# Tuning a minibinder against RaiA

The target is the bacterial ribosome-associated translation inhibitor RaiA.

Target sequence: MRIDLTGTNIEINGELRALVAKRFAKIKRRVPEDVHCEVILAEEHNPKIAEGQKAEANLHIKGGTINAKAHERDMAAAVGRIADEVVRQLNRRGDRARARSRAGADTIRHGHPGSAV

Starting binder: ELEKYGIPIKEKNGKYYLRLDGKVYEYSSLEEALSNYVNFLEEKVAELDKIYKILKKKGKKAYPEWMRAMEYLDYLEDQIQISEEIIAKLKQ

A model of the two together, with the target as the first chain:
């Protein structure tokens, strides 16, 4: 998975890059390596918005785009929330992964060669 | 409390005790105890991630083990996230 990380009214530094990489590791494990993901971090200055740290992800997968947005007081929390939401949506699409899981479970029960591991 | 998240840190007499692999480590602050817990978890993630990549490369033949490894990685990373959020609140 390739992540394009951009900022609106916020500087993207090494700390933010590391945070996004860490929180998105579970997404990276669920998608092919050629998948493109856009992550947009923004700081909102409107005093009516108590949770002024915004994070958005757009994950471009086969069959469509997964979008997640979050607003939090802390950017680490916002990034965590969009990562959790992306995983949740990926798990919902996992009907095909469940079909593969059923096949793998049946194979284990029938002495699958990988059972030696 | 940390117990509701399953974090193995207990406070006694102003000290914090982290239990890892049957050993107990004493720290003077909750932040230090949580930081060391995160370090331990990150080491576990690094080791399991190597195993996960091997399982993923094998494809459908290793799918049950692949799924178990991914679920455990998710658990470890969720523990790191919770711990790091608590650390961030302590620094405010």
């Amino acid at each position: 998975m390739r992540i394009d990380l951009t900022g609106t009214n916020i500087e993207i530094n090494g700390e933010l890059r590391a945070l996004v990489a860490k929180r998105f590791a579970k997404i990276k494990r669920r998608v092919p390596e050629d998948v493109h993901c856009e992550v947009i971090l923004a700081e909102e200055h409107n005093p009516k918005i108590a949770e002024g740290q915004k994070a958005e992800a757009n994950l471009h997968i086969k069959g469509g785009t997964i979008n997640a947005k979050a607003h939090e007081r802390d950017m680490a929390a916002a990034v965590g929330r969009i990562a959790d939401e992306v995983v949740r949506q990926l798990n919902r699409r996992g009907d095909r992964a469940r079909a593969r899981s059923r096949a793998g479970a049946d194979t284990i029960r029938h002495g699958h060669p990988g059972s030696a591991v | 409390e940390l117990e509701k998240y399953g974090i193995p840190i207990k406070e006694k007499n102003g000290k914090y005790y982290l239990r890892l692999d049957g050993k107990v480590y004493e720290y003077s602050s909750l932040e230090e105890a949580l930081s060391n817990y995160v370090n331990f978890l990150e080491e576990k993630v690094a080791e399991l991630d190597k195993i996960y990549k091997i399982l993923k490369k094998k494809g459908k033949k290793a799918y049950p083990e692949w799924m178990r490894a991914m679920e455990y990685l998710d658990y470890l990373e969720d523990q790191i996230q919770i711990s790091e959020e608590i650390i961030a609140k302590l620094k405010q």

Nothing here has been measured: all structures and outcomes come from computational prediction.

## Step 1: K61->N + Y63->N + L73->K

This variant ranks far lower than the start, and the model cannot place it reliably. Binder L73 originally rests against target R29, so lysine may bring charge repulsion. Binder K61 and Y63 have no consistent target contacts to lose, but their edits could also contribute.

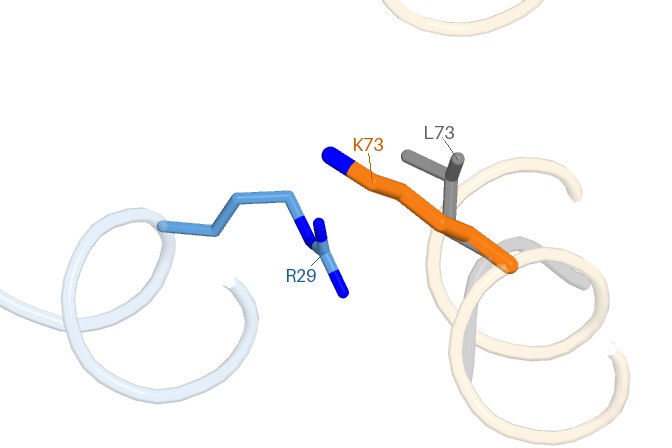
L73->K near target R29, with the variant overlaid on the earlier pose; close-ups show old side chains in gray, new ones in orange and target residues in blue. Here and below, any dashes link polar atoms that lie close in one sampled model; the text follows the consensus of the predictions, so the two can differ.

## Step 2: Y63->V + E65->T + I80->D

Predicted binding is much weaker, with no dependable binding arrangement. Of these binder residues, only I80 reaches the target, just grazing K22, so lost contacts explain little. All three edits lie in binder helix 2, and valine, threonine and aspartate are poor helix formers, which may matter.

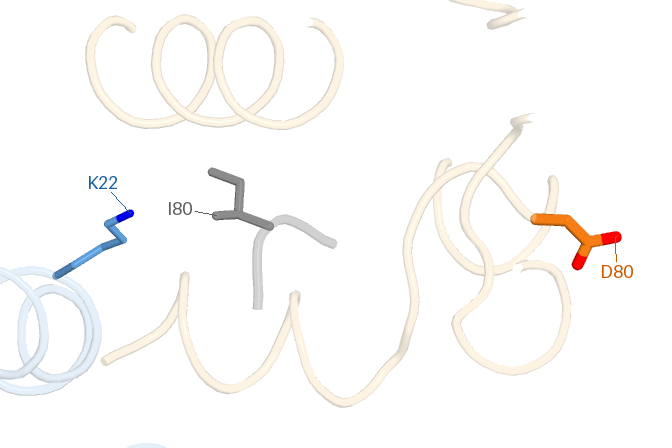
I80->D near target K22, with the variant overlaid on the earlier pose.

## Step 3: D49->E + E65->I + E77->K

The calculation strongly disfavors this set and again leaves the placement uncertain. Binder E77 forms a salt bridge with target R29, which lysine cannot do. That charge reversal is the likeliest culprit, since binder D49 and E65 make no lasting contact here, but it is not tested alone.

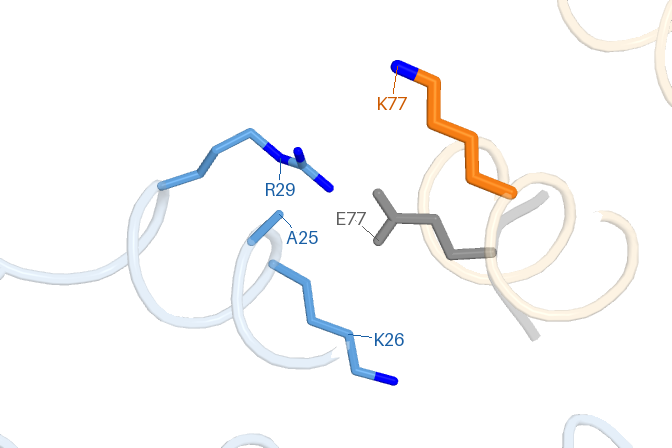
E77->K with target A25, K26 and R29.

## Step 4: E42->D + E77->D

The pair is predicted to improve binding. Both acids shorten by one carbon and keep their salt bridges, binder 42 (helix 1) with target K22 and binder 77 (helix 2) with target R29. The binder moves somewhat, and its D77 also lies against target K26. Shorter acids may fit this basic surface more snugly, though neither edit can be credited separately. This becomes the running best.

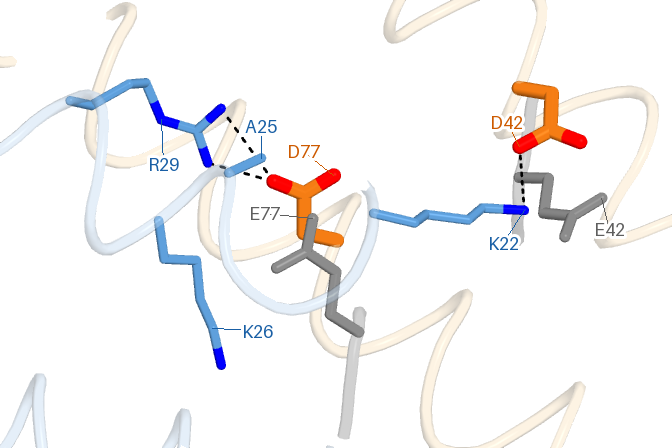
E77->D and E42->D with target K22, A25, K26 and R29.

## Step 5: Y52->F + I86->L

Against the new running best, this ranks far lower, and no trustworthy complex emerges. Binder Y52 leans on target R29, and phenylalanine removes only its hydroxyl, while binder I86 has no regular target partner. The contacts do not explain so large a drop.

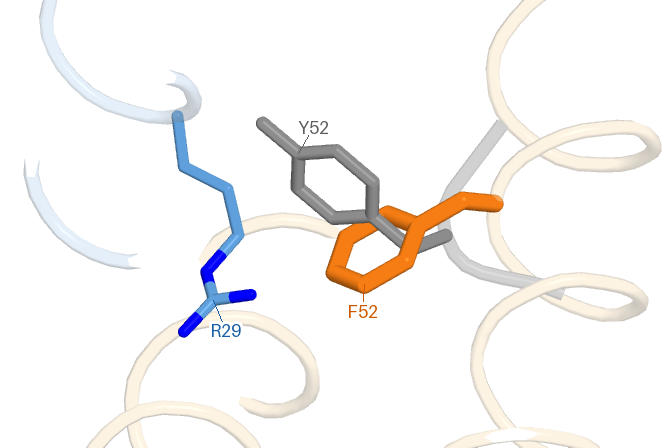
Y52->F near target R29, with the variant overlaid on the earlier pose.

## Step 6: Y52->F + A69->L + Y75->L

Here predicted binding is stronger. Binder F52 keeps the ring against target R29, so phenylalanine alone is unlikely to explain step 5. Neither new leucine holds a target contact, and binder Y75's faint touch on target V117 disappears.

As the binder resettles, its K56 gains a hydrogen bond to the backbone of target V31 and its D74 meets target K26, while its E85 loses a salt bridge to target R81. The leucines may act indirectly, through the binder's own packing. All three edits join the running best.

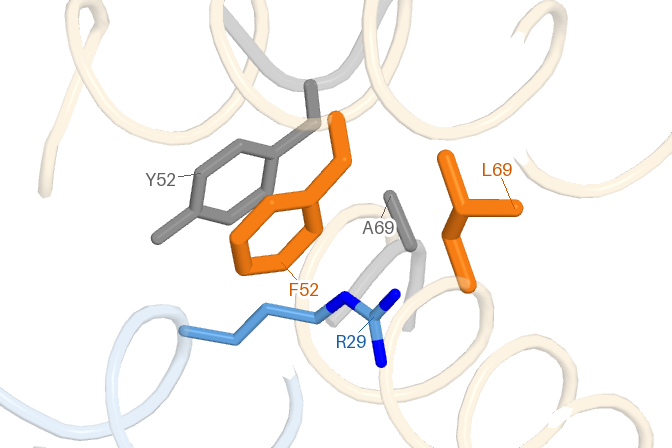
Y52->F and A69->L, with target R29.

## Step 7: Y63->L

This edit is expected to reduce affinity. Neither tyrosine nor leucine at this helix 2 position engages the target consistently, yet the binder's placement changes. Interface contacts give no explanation; the tyrosine may support the binder's own structure.

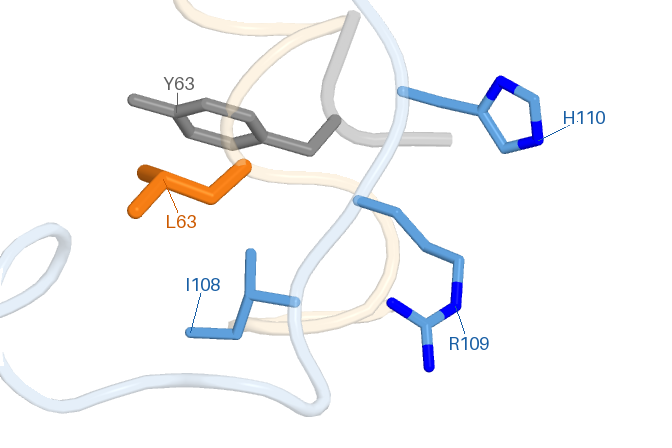
Y63->L with target I108, R109 and H110.

## Step 8: Y63->W + L73->E + E84->Q

The combination is predicted to impair binding severely, despite new contacts. Binder W63 reaches target H112 and P113, and binder E73 lies along target K26 and R29, forming a salt bridge with the latter. Binder D42 and K56 gain salt bridges to target R23 and E33, respectively.

However, binder Q84 gives up the glutamate's salt bridges to target K22 and R23 and only brushes target A76 and A77. With the binder displaced, its K56 loses hydrogen bonds to the backbone of target R29 and V31, and its M70 leaves target R29. These losses apparently outweigh the gains.

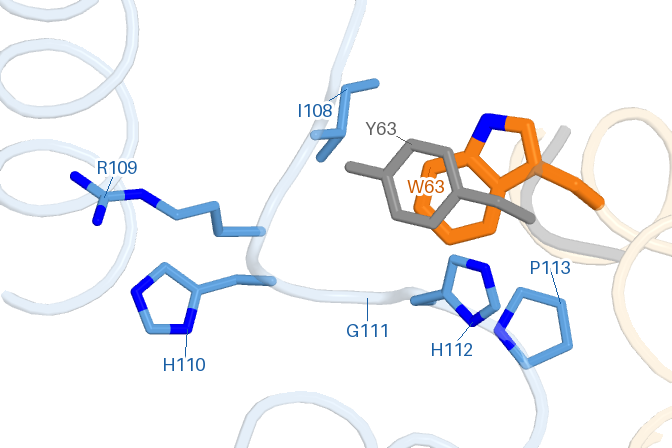
Y63->W with target I108 through P113.

## Step 9: Q81->W

Tryptophan ranks much lower. Binder Q81, in helix 2, sits against target R23; the ring keeps that contact and adds target K26. Binder D78 even loses an unfavorable approach to target D84. These changes do not account for the result, though a large ring may suit this charged spot poorly.

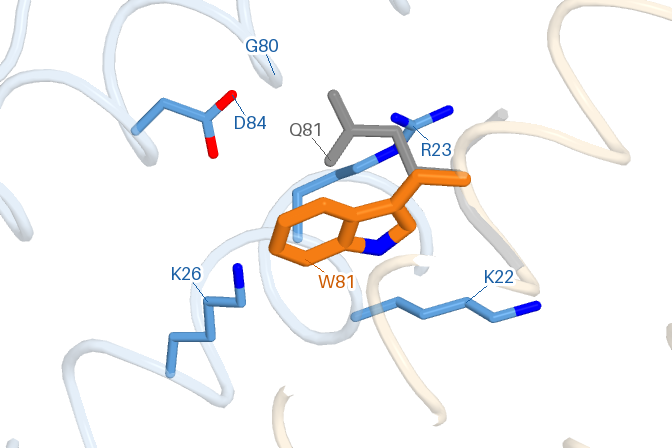
Q81->W with target K22, R23, K26, G80 and D84.

## Step 10: D77->G

Predicted binding is far weaker. Glycine removes binder D77's salt bridge to target R29 and its contact with target K26, and the binder adopts a different orientation. This single edit suggests that the aspartate anchors the interface, although glycine may also loosen helix 2.

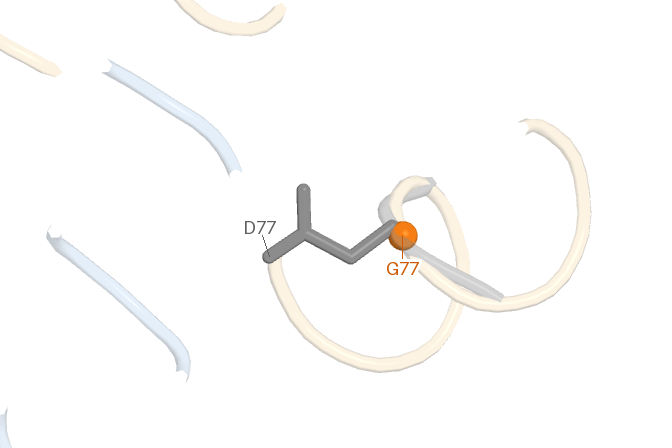
D77->G, with the old binder overlaid on the new pose and no target residue near enough to draw.

## Step 11: D42->K + Q81->F

These edits are heavily disfavored by the calculation. Reversing the charge at binder 42 removes its salt bridge to target K22, while binder F81 stays against target R23. That arginine trades binder E84 for binder D78 as a salt bridge partner, and binder K56 loses its hydrogen bond to target V31. Either the reversal or another ring at 81 could be responsible.

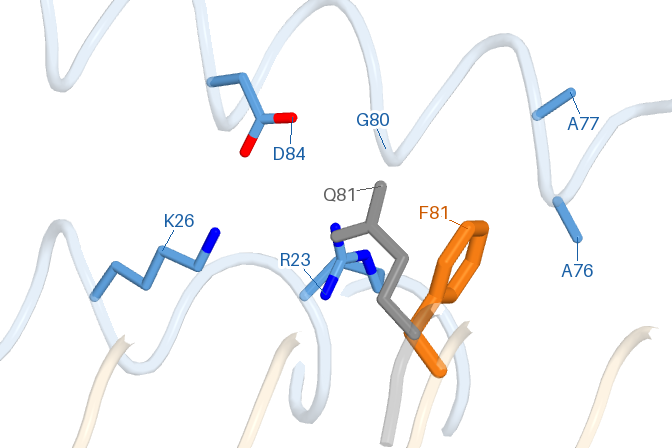
Q81->F with target R23, K26, A76, A77, G80 and D84.

## Step 12: Q81->N

Asparagine ranks lower, though by less than tryptophan does. Binder N81 stays against target R23 and adds a hydrogen bond to it, with some movement of the binder. The contacts alone would not suggest a loss. Since both larger and smaller replacements lose, glutamine may offer the best mix of reach and polarity.

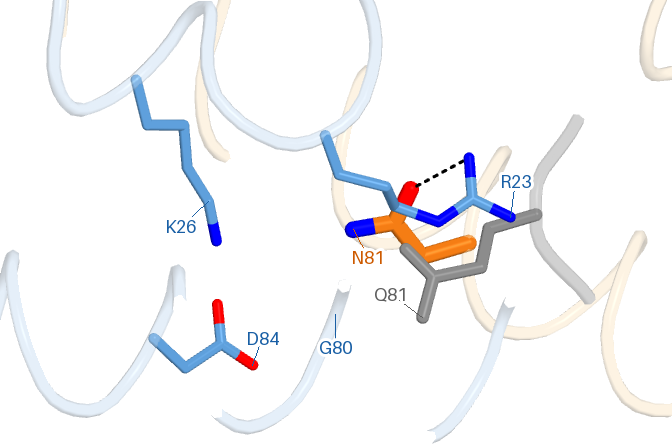
Q81->N with target R23, K26, G80 and D84.

## Step 13: F52->I + E84->A

A large reduction in affinity is expected. Binder I52 still touches target R29, but binder A84 is too short and uncharged to keep the salt bridges to target K22 and R23. Binder K56 also loses its hydrogen bond to the backbone of target R29, and binder D74 leaves target K26. Emptying position 84 plausibly hurts, as may losing the flat ring at 52.

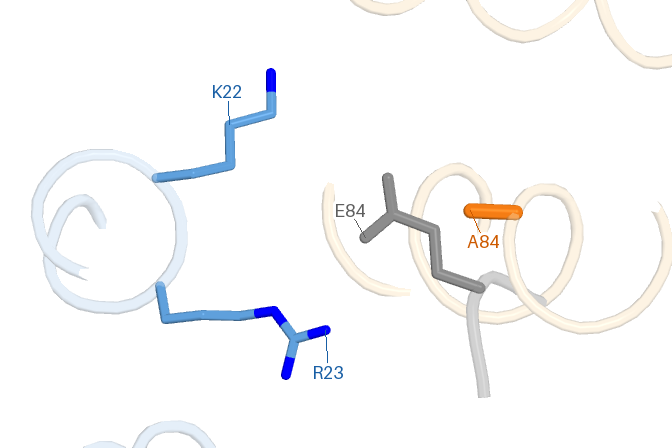
E84->A with target K22 and R23.

## Step 14: E84->Y

The calculation favors tyrosine. It too gives up the salt bridges to target K22 and R23, but its ring nestles against target L19, R23, A76 and A77. Covering this largely nonpolar patch probably compensates in a way that glutamine and alanine cannot.

The binder repositions, with its D42 and D77 forming salt bridges to target R23, and its D77 also to target K26. Binder D74 lets go of target K26 and R29, and binder K56 of target V31. The edit is carried into the running best.

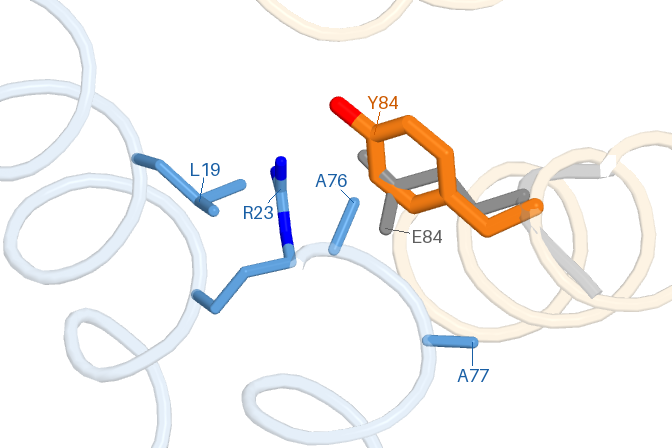
E84->Y with target L19, R23, A76 and A77, the old binder overlaid on the new pose.

## Step 15: I80->F

This edit is predicted to impair binding sharply. Binder I80 now rests on target R23, and phenylalanine extends the contact to target K22. The binder moves, and the salt bridges its D42 and D77 gained in step 14 disappear, while its D74 and D77 pair with target R29. The bulkier ring seems to disrupt the arrangement around target R23.

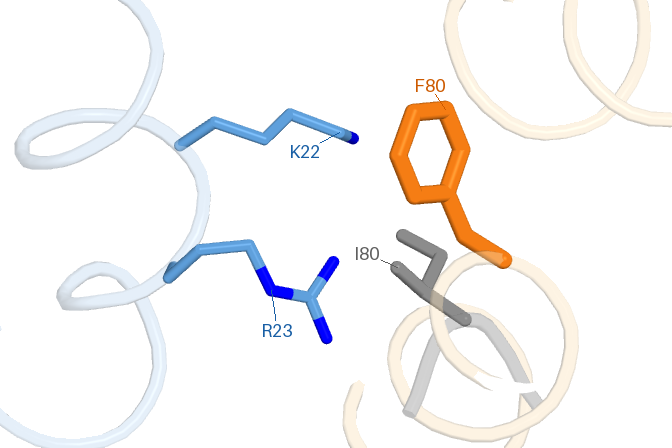
I80->F with target K22 and R23.

## Step 16: D42->Y + D49->W + D74->E

The variant ranks far below the running best, and the model finds no convincing placement. In the running best, binder D42, D49 and D74 form salt bridges with target R23, R29 and R30, respectively. Replacing two of those acids with bulky neutral rings probably costs more than lengthening the third, but the effects cannot be separated.

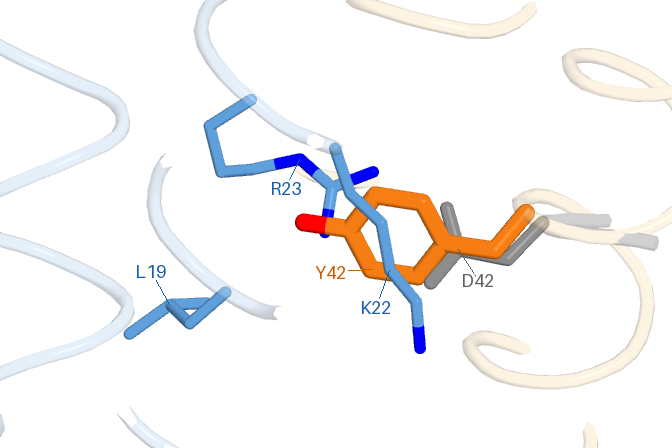
D42->Y with target L19, K22 and R23, the variant overlaid on the earlier pose.

## Step 17: F52->A + M70->K

Predicted binding is much weaker, and the docking becomes unreliable. Binder F52 and M70 lie against target R29 and R30, respectively. Alanine removes the ring and lysine puts a positive charge beside an arginine, so either could undermine this end of the interface.

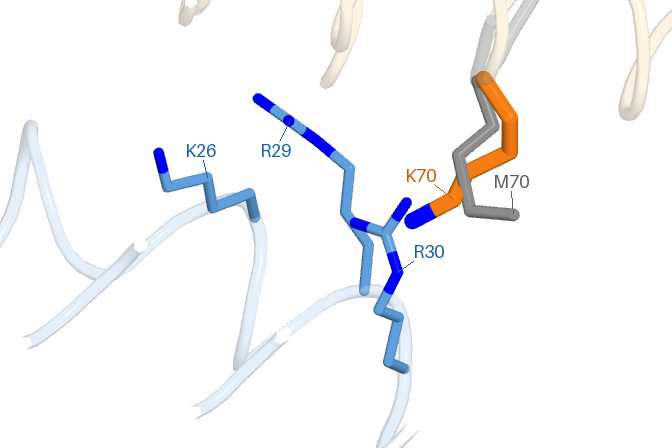
M70->K with target K26, R29 and R30, the variant overlaid on the earlier pose.

## What the predictions favor

The best design overall comes from step 14 and carries E42->D + Y52->F + A69->L + Y75->L + E77->D + E84->Y. It ranks far higher than the start, with a confidently predicted interface.

Final binder: ELEKYGIPIKEKNGKYYLRLDGKVYEYSSLEEALSNYVNFLDEKVAELDKIFKILKKKGKKAYPEWMRLMEYLDLLDDQIQISYEIIAKLKQ

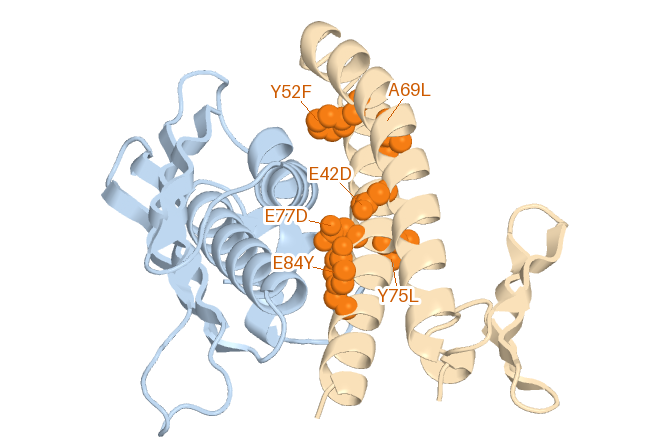
The final complex, with the target in pale blue, the binder in pale orange and side chains that differ from the start as orange spheres.

The predictions favor acids facing the target's basic helix: binder D42 and D77 at target R23, D77 also at K26, D49 at R29 and D74 at R30. D77 has the clearest individual support. Uncharged side chains complement them, with binder F52 and L73 against target R29, M70 against R30 and I80 against R23, while binder K56 hydrogen bonds to the backbone of target R29.

The clearest single gain is tyrosine at binder 84, over target L19, A76 and A77. Beside it, glutamine is preferred at binder 81, where it ends up against target G80 and hydrogen bonded to the backbone of target A77. Binder Y63 is also worth keeping, despite having no steady target partner.

The calculation argues against large rings at binder 80 or 81 and glycine at 77. Lysine at binder 42, 70, 73 or 77 also looks unwise, although each is tested only alongside other edits. Extra contacts are no guarantee of stronger predicted binding, particularly when they displace existing salt bridges and hydrogen bonds.